# Reshaping a nanobody against a PqqD family protein

The target is an HPr-rel-A system PqqD family protein from Dechloromonas, or possibly one domain of it.

Target sequence: MPEAIIFLQSTDLIFRVFEDEDLAVVYDPRNGNTHLFSIVAHELYQLLASAPATLQELKFSLFQRFSDDDQDMITAAVDAAFVQLQCADLIDIVAN

Starting nanobody: EVQLVESGGGLVQAGGSLRLSCVASGIIDPDDYLAWYRQPPGNERDWVATIIEEHLLYADSVKGRFTVSRDNAKNTLYLQMNSLEPEDTATYYCWDRDNDIWGQGTLVTVSS

Predicted starting complex, target first:
């Protein structure tokens, strides 16, 4: 069964990352909005800027990057970060 | 048993254009995820462009300069490359994600 392909609607976002707080401040020049993203949401954005991907592929990439952390916690963080990107109108999905 | 063969690569001056073709030896599903990747000398393969259904997706570095398209009757995927830069020098590969088949690549060299 094919999985939906996720891709970015914009790559023009400006990030300022605060590593000690695990957060990023995001400015979206399309509409002038400012968002507060998790570090995981920033990582998802960077992965999608490199290529379209399925949610499974994104989770796999982050599992490998955060291999020392609880897998259930990574899954929950990715799911929450995906919602942040959707709410900011940064991603679109093609059902395949 | 489908095979993909890229062609159209060569040496071109900066600012020039090339059109790459990727011909399949069999029928490709019109709904397949078809993509172009490129591998610069000494580097990993980088995504260039994707065609999936009616969506045309491009890496930031090529937006506005490259156009992906396909001709289903000829089982052919195209990449029209305009305003070429030396940084576009790479071996270009086509990929059918649904069948996980890669072509052998065609070299594009852009001289300054």
């Amino acid at each position: 069964m094919p999985e939906a392909i996720i891709f970015l609607q914009s790559t023009d976002l400006i990030f300022r990352v605060f590593e000690d707080e695990d957060l990023a401040v995001v400015y979206d020049p399309r509409n002038g909005n400012t968002h507060l993203f998790s570090i995981v949401a920033h990582e998802l954005y960077q992965l999608l800027a490199s290529a379209p991907a399925t949610l499974q592929e994104l989770k796999f990439s982050l599992f490998q990057r955060f291999s020392d952390d609880d897998q259930d916690m990574i899954t929950a963080a990715v799911d929450a970060a995906f919602v942040q990107l959707q709410c900011a109108d940064l991603i679109d999905i093609v059902a395949n | 048993e489908v095979q993909l063969v890229e062609s159209g690569g060569g040496l071109v001056q900066a600012g020039g254009s090339l059109r790459l073709s990727c011909v399949a030896s069999g029928i490709i599903d019109p709904d397949d995820y078809l993509a172009w990747y490129r591998q610069p000398p000494g580097n990993e393969r980088d995504w260039v462009a994707t065609i999936i259904e009616e969506h045309l997706l491009y890496a930031d570095s090529v937006k506005g300069r490259f156009t992906v398209s396909r001709d289903n009757a000829k089982n052919t995927l195209y990449l029209q490359m305009n305003s070429l830069e030396p940084e576009d020098t790479a071996t270009y590969y086509c990929w059918d994600r649904d069948n996980d088949i890669w072509g052998q690549g065609t070299l594009v060299t852009v001289s300054s």

Numbering runs sequentially along each chain. The site spans target strand residues near both ends of the chain, including I5, F7, V94 and N96, along with loop residues T11, A51 and P52 and helical E57.

All structures and outcomes here are computed, with mutation effects inferred from how a model rates the interface. Each variant is built on and compared with the best design so far, called the template. Mutations are always in the nanobody.

## L57→T/R97→S

Set against the starting template, L57→T/R97→S is predicted to bind far more weakly. In the template, CDR2 residue L57 rests on target F7 and P52, while CDR3 residue R97 lies against target I5 and forms a salt bridge with target E57. Both replacements are smaller, and serine has no charge. The model cannot place this variant reliably.

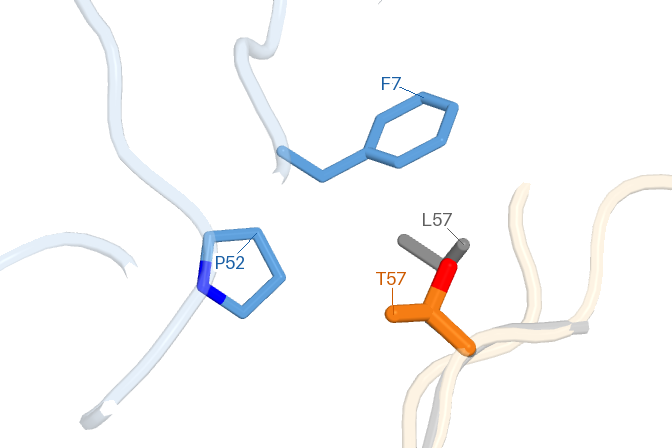
L57→T laid onto the template's pose near target F7 and P52, with the old side chain gray, the new one orange and target residues blue. Each close-up shows one of several predicted models, with close polar atoms joined by dashes; the text follows the consensus of the predictions, so the two can differ.

## L57→D

L57→D is predicted to be unfavorable for binding. Aspartate still meets target F7 but loses target P52, while nanobody T50 and I52 gain contact with F7. In this template, the rearrangement apparently fails to repay the loss of leucine's nonpolar surface.

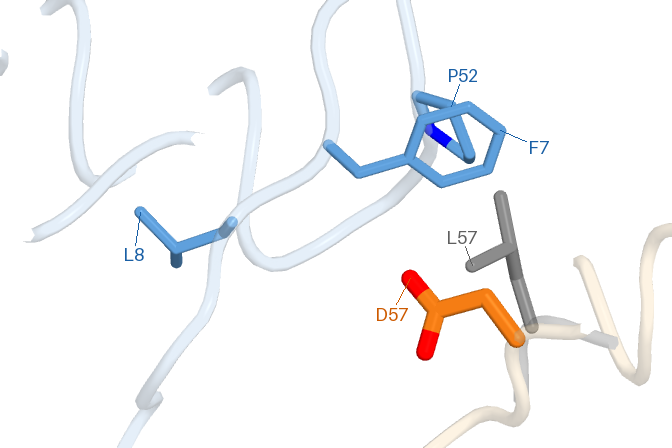
L57→D with target F7, L8 and P52.

## Y33→K/I52→T

For Y33→K/I52→T, the model expects binding to fall sharply. Y33 in CDR1 covers target I5, and I52 in CDR2 sits against target V94 and N96. The variant has no dependable pose. More polar side chains may suit this largely hydrophobic patch poorly, though either mutation could be responsible.

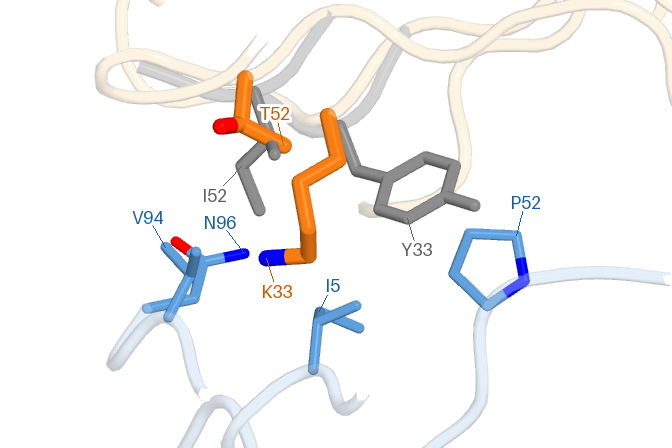
Y33→K/I52→T laid onto the template's pose near target I5, P52, V94 and N96.

## P30→S/E53→Q

The P30→S/E53→Q variant wins on predicted affinity. Position 30 in CDR1 makes no lasting contact either way. In CDR2, E53 only grazes target V94 and A95, whereas Q53 settles against V94 and hydrogen-bonds to the A95 backbone. Framework W47 also gains target S50. The new hydrogen bond is a plausible cause, although the mutations are not tested separately. Both enter the template.

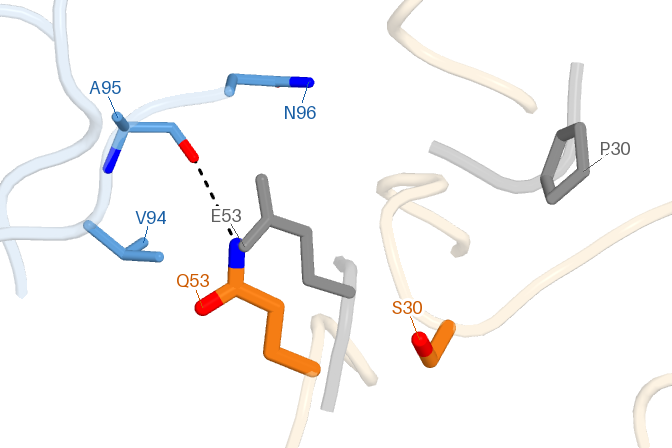
E53→Q/P30→S with target V94, A95 and N96.

## R97→W/D98→Q

Predicted binding of R97→W/D98→Q is far inferior to the template's. Tryptophan cannot reproduce arginine's salt bridge to target E57, and glutamine replaces a CDR3 aspartate that hydrogen-bonds to target N96. No reliable pose emerges, so the new contacts are unknown.

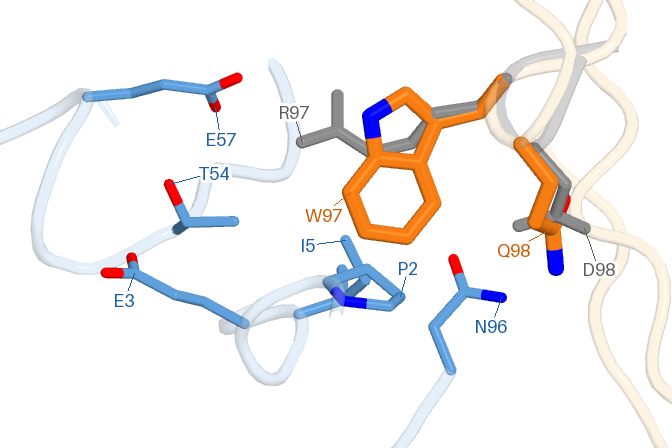
R97→W/D98→Q laid onto the template's pose near target P2, E3, I5, T54, E57 and N96.

## E54→D/H55→Y

E54→D/H55→Y is computed to be roughly neutral for binding. Neither acid at CDR2 position 54 engages the target consistently. H55 in this template leans on target F7, and the larger tyrosine reaches target V94 as well. The added contact brings no clear benefit, so the template stays.

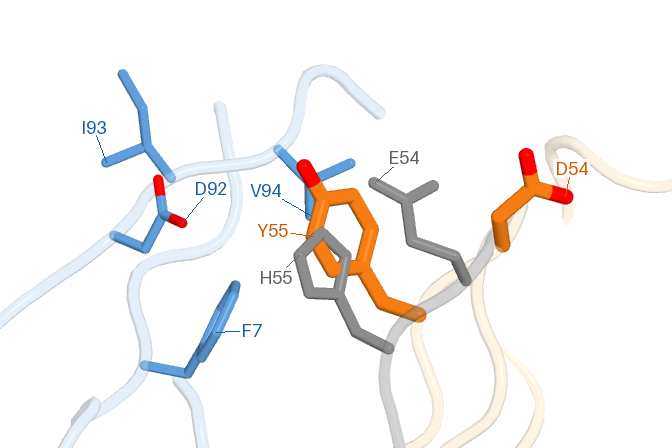
H55→Y/E54→D with target F7, D92, I93 and V94.

## D31→E/Y33→H

With D31→E/Y33→H, binding is expected to drop. Either acid at CDR1 position 31 just brushes target N96, and histidine contacts target I5 as tyrosine does. The contacts do not explain the loss, though a smaller, more polar ring may cover isoleucine less well.

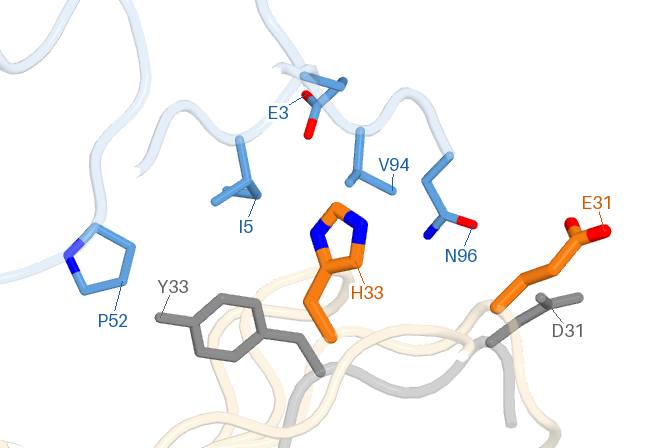
Y33→H/D31→E with target E3, I5, P52, V94 and N96.

## R97→G

R97→G loses heavily on predicted affinity. Glycine gives up the salt bridge to target E57 and the contact with target I5, and only skims target P2. Nanobody I52 picks up I5 without rescuing the variant. This single mutation points to arginine's importance, probably for both its charge and its long aliphatic stem.

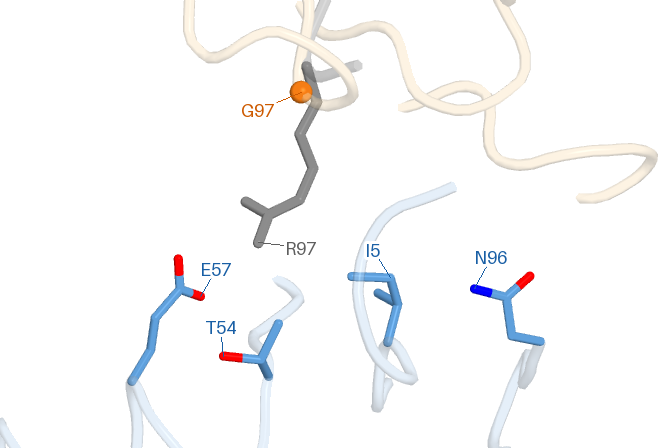
R97→G with target I5, T54, E57 and N96.

## L57→Y/R97→Q

The L57→Y/R97→Q variant is modelled as a far weaker binder and cannot be placed with confidence. Tyrosine adds bulk where leucine meets target F7 and P52, and glutamine lacks the charge to pair with target E57. Losing arginine may be enough to explain this, so tyrosine's own effect is unclear.

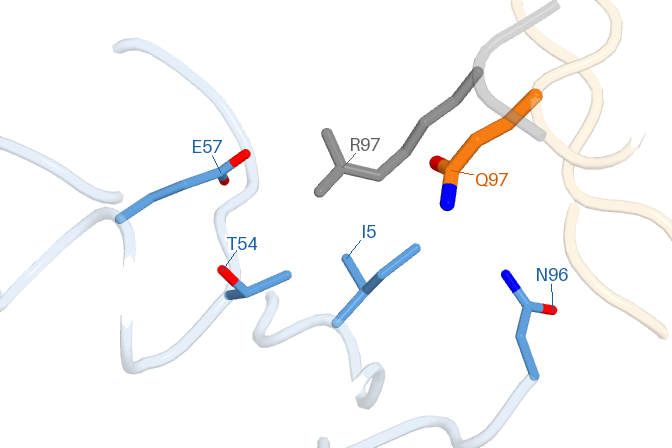
R97→Q with target I5, T54, E57 and N96.

## H55→K/L57→D

H55→K/L57→D is predicted to favor binding. Lysine keeps histidine's contact with target F7, adds target V94 and forms a salt bridge with target D92. D57 again keeps F7 and releases target P52, while nanobody T50 and I52 close in on F7. Nanobody R97 gains a salt bridge to target E3, and Q53 slips off V94.

L57→D alone was unfavorable in the starting design, so its value may depend on its neighbors, perhaps including lysine's balancing charge. Both mutations are carried forward.

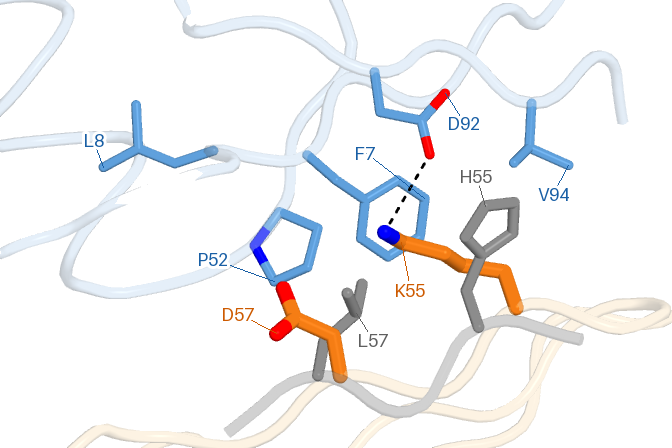
H55→K/L57→D with target F7, L8, P52, D92 and V94.

## K55→N

For K55→N, the model expects a steep fall in binding and finds no trustworthy pose. Asparagine is short and neutral. It cannot form lysine's salt bridge with target D92 and offers less surface to target F7 and V94, which probably explains the loss.

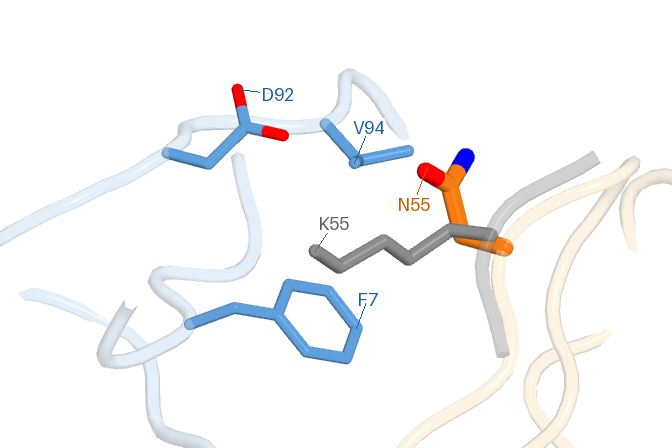
K55→N with target F7, D92 and V94.

## D98→N

D98→N beats the template on predicted affinity. Both side chains hydrogen-bond to target N96, so the contacts alone do not account for the gain. Asparagine keeps the shape while shedding a negative charge, which may help near an acidic target surface. N98 joins the template.

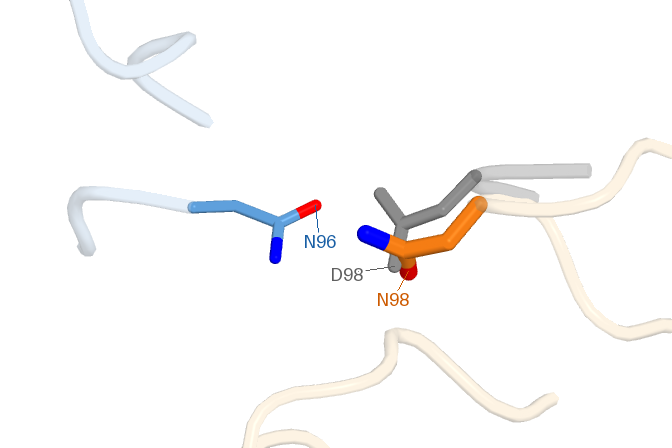
D98→N with target N96.

## D29→I

Compared with the template, D29→I has superior predicted binding. Neither residue at this CDR1 position holds a contact with the target, and nanobody D31 loses a backbone hydrogen bond to target N96. The contacts leave the gain unexplained; charge or loop shape may be involved. I29 is kept.

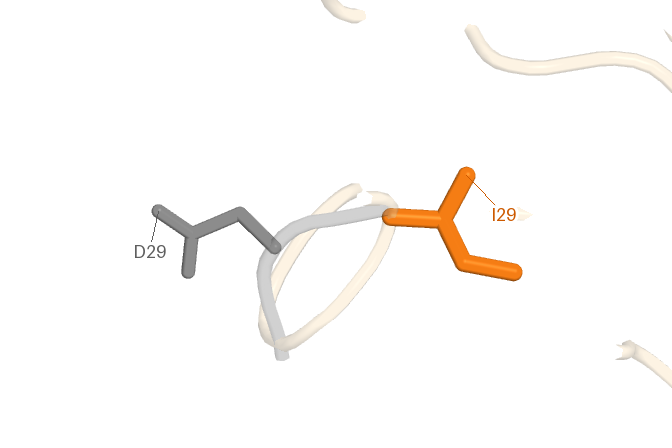
D29→I, with no target residue close enough to be drawn.

## T50→P/D57→Y

T50→P/D57→Y is computed to be strongly unfavorable for binding. Both original CDR2 residues touch target F7. Proline could distort the backbone and tyrosine could crowd the target's ring, but without a credible pose or separate variants, neither explanation is established.

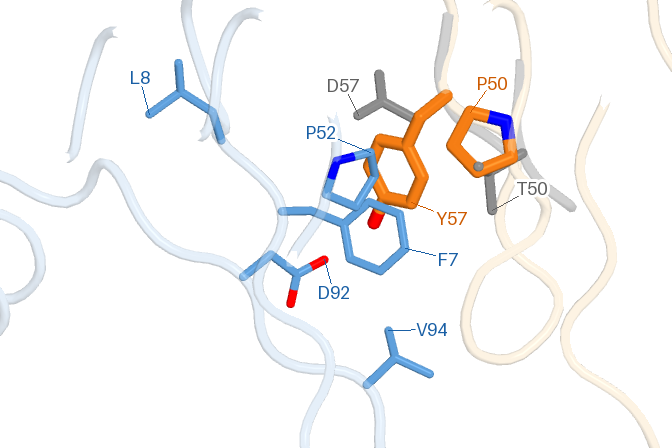
D57→Y/T50→P laid onto the template's pose near target F7, L8, P52, D92 and V94.

## I29→D/D57→L

For I29→D/D57→L, which restores starting residues, binding is expected to fall a long way. Position 29 remains out of steady contact. Leucine keeps target F7 and regains target P52, but nanobody T50 and I52 lose F7, and W47 loses target S50. Aspartate at 57 may let its neighbors fit more closely, although undoing the favorable I29 probably contributes too.

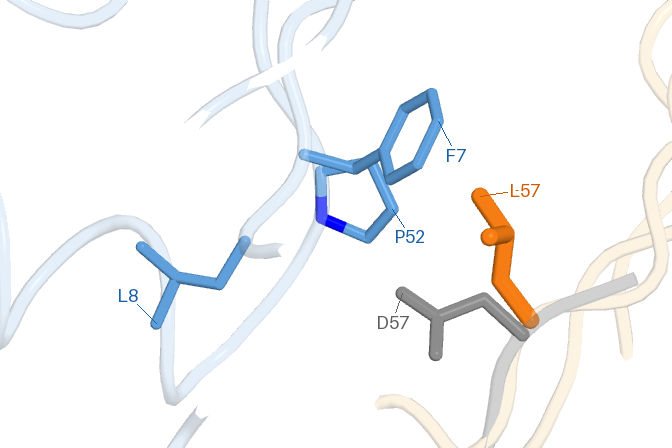
D57→L with target F7, L8 and P52.

## Y33→L/T50→R

The Y33→L/T50→R variant loses by a wide margin on predicted affinity, and its pose is uncertain. Leucine removes the aromatic ring over target I5, while arginine puts a long, charged side chain where threonine meets target F7. Either could disturb this nonpolar patch.

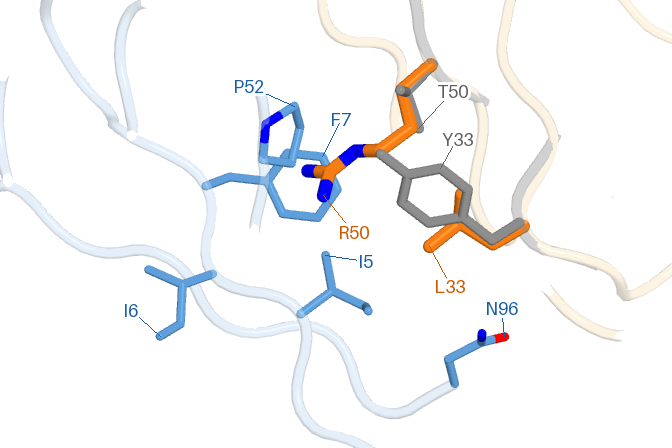
T50→R/Y33→L laid onto the template's pose near target I5, I6, F7, P52 and N96.

## N98→H

Modelled binding of N98→H is far inferior to the template's. The hydrogen bond to target N96 disappears, and histidine finds no stable partner. Its bulkier ring probably cannot adopt the geometry that asparagine and aspartate share.

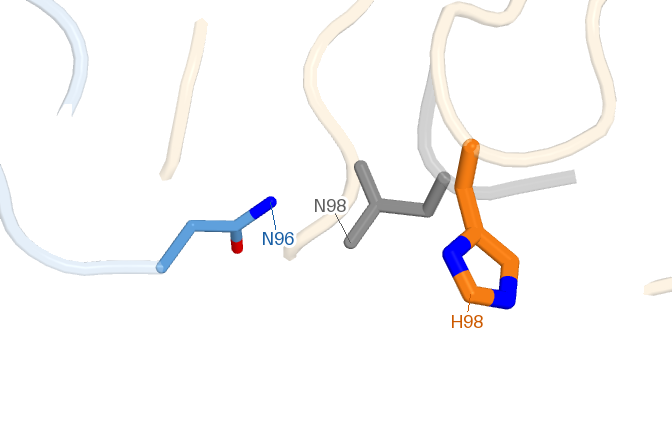
N98→H with target N96.

## K55→H/N98→D

K55→H/N98→D is predicted to be very unfavorable for binding. Histidine still touches target F7 and V94, and it meets target D92 through a hydrogen bond in place of the salt bridge. D98 retains the bond to target N96 but restores a charge whose removal helped earlier. With contacts largely preserved, less favorable electrostatics is a reasonable inference.

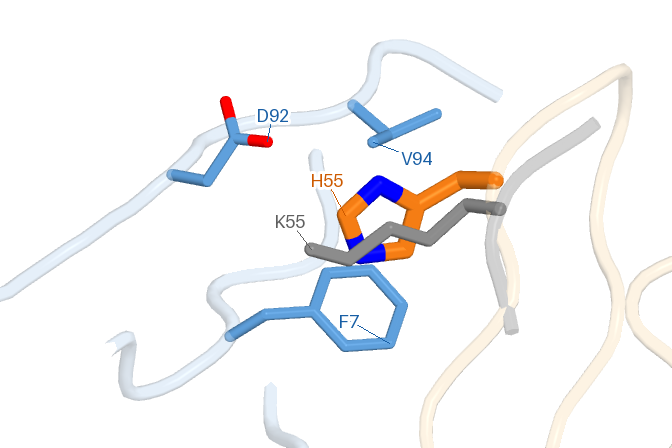
K55→H with target F7, D92 and V94.

## The resulting design

The best design carries D29→I/P30→S/E53→Q/H55→K/L57→D/D98→N. It is predicted to bind far better than the starting nanobody, with a confidently modelled interface.

Final sequence: EVQLVESGGGLVQAGGSLRLSCVASGIIISDDYLAWYRQPPGNERDWVATIIQEKLDYADSVKGRFTVSRDNAKNTLYLQMNSLEPEDTATYYCWDRNNDIWGQGTLVTVSS

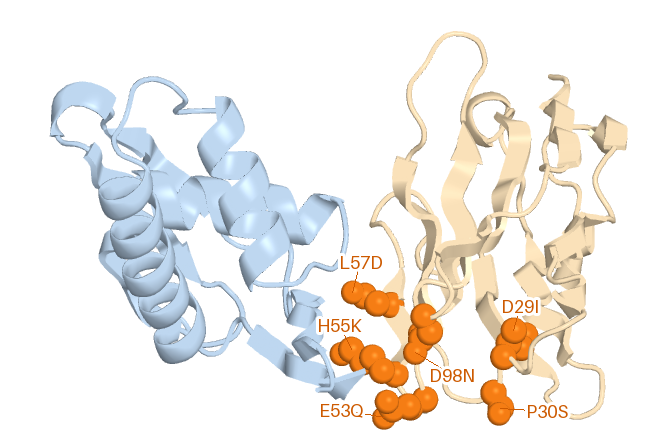
The final complex, with the target pale blue, the nanobody pale orange and side chains that differ from the start shown as orange spheres.

## What this target wants from a binder

The predictions favor close packing over the target's hydrophobic strand residues. Nanobody Y33 covers target I5, while T50, I52, K55 and D57 gather around target F7, with I52 and K55 also reaching target V94. In the framework, W47 lies against target S50, A51 and P52, and D60 hydrogen-bonds to target T11, though neither is varied here.

The clearest preferences are for long, positive side chains facing the target's acids: nanobody R97 for target E3 and E57, and nanobody K55 for target D92. Neutral amides suit the target's C-terminal end, where nanobody Q53 bonds to the A95 backbone and N98 to N96. Nanobody position 29 prefers isoleucine to aspartate for unclear reasons, and D57 is favored only in the later designs that contain K55.

On the nanobody, the predictions argue against replacing R97, putting asparagine at 55, or placing histidine or aspartate at 98. Replacing Y33, or putting proline or arginine at 50, also fares poorly, but only alongside other mutations, so those warnings are less certain.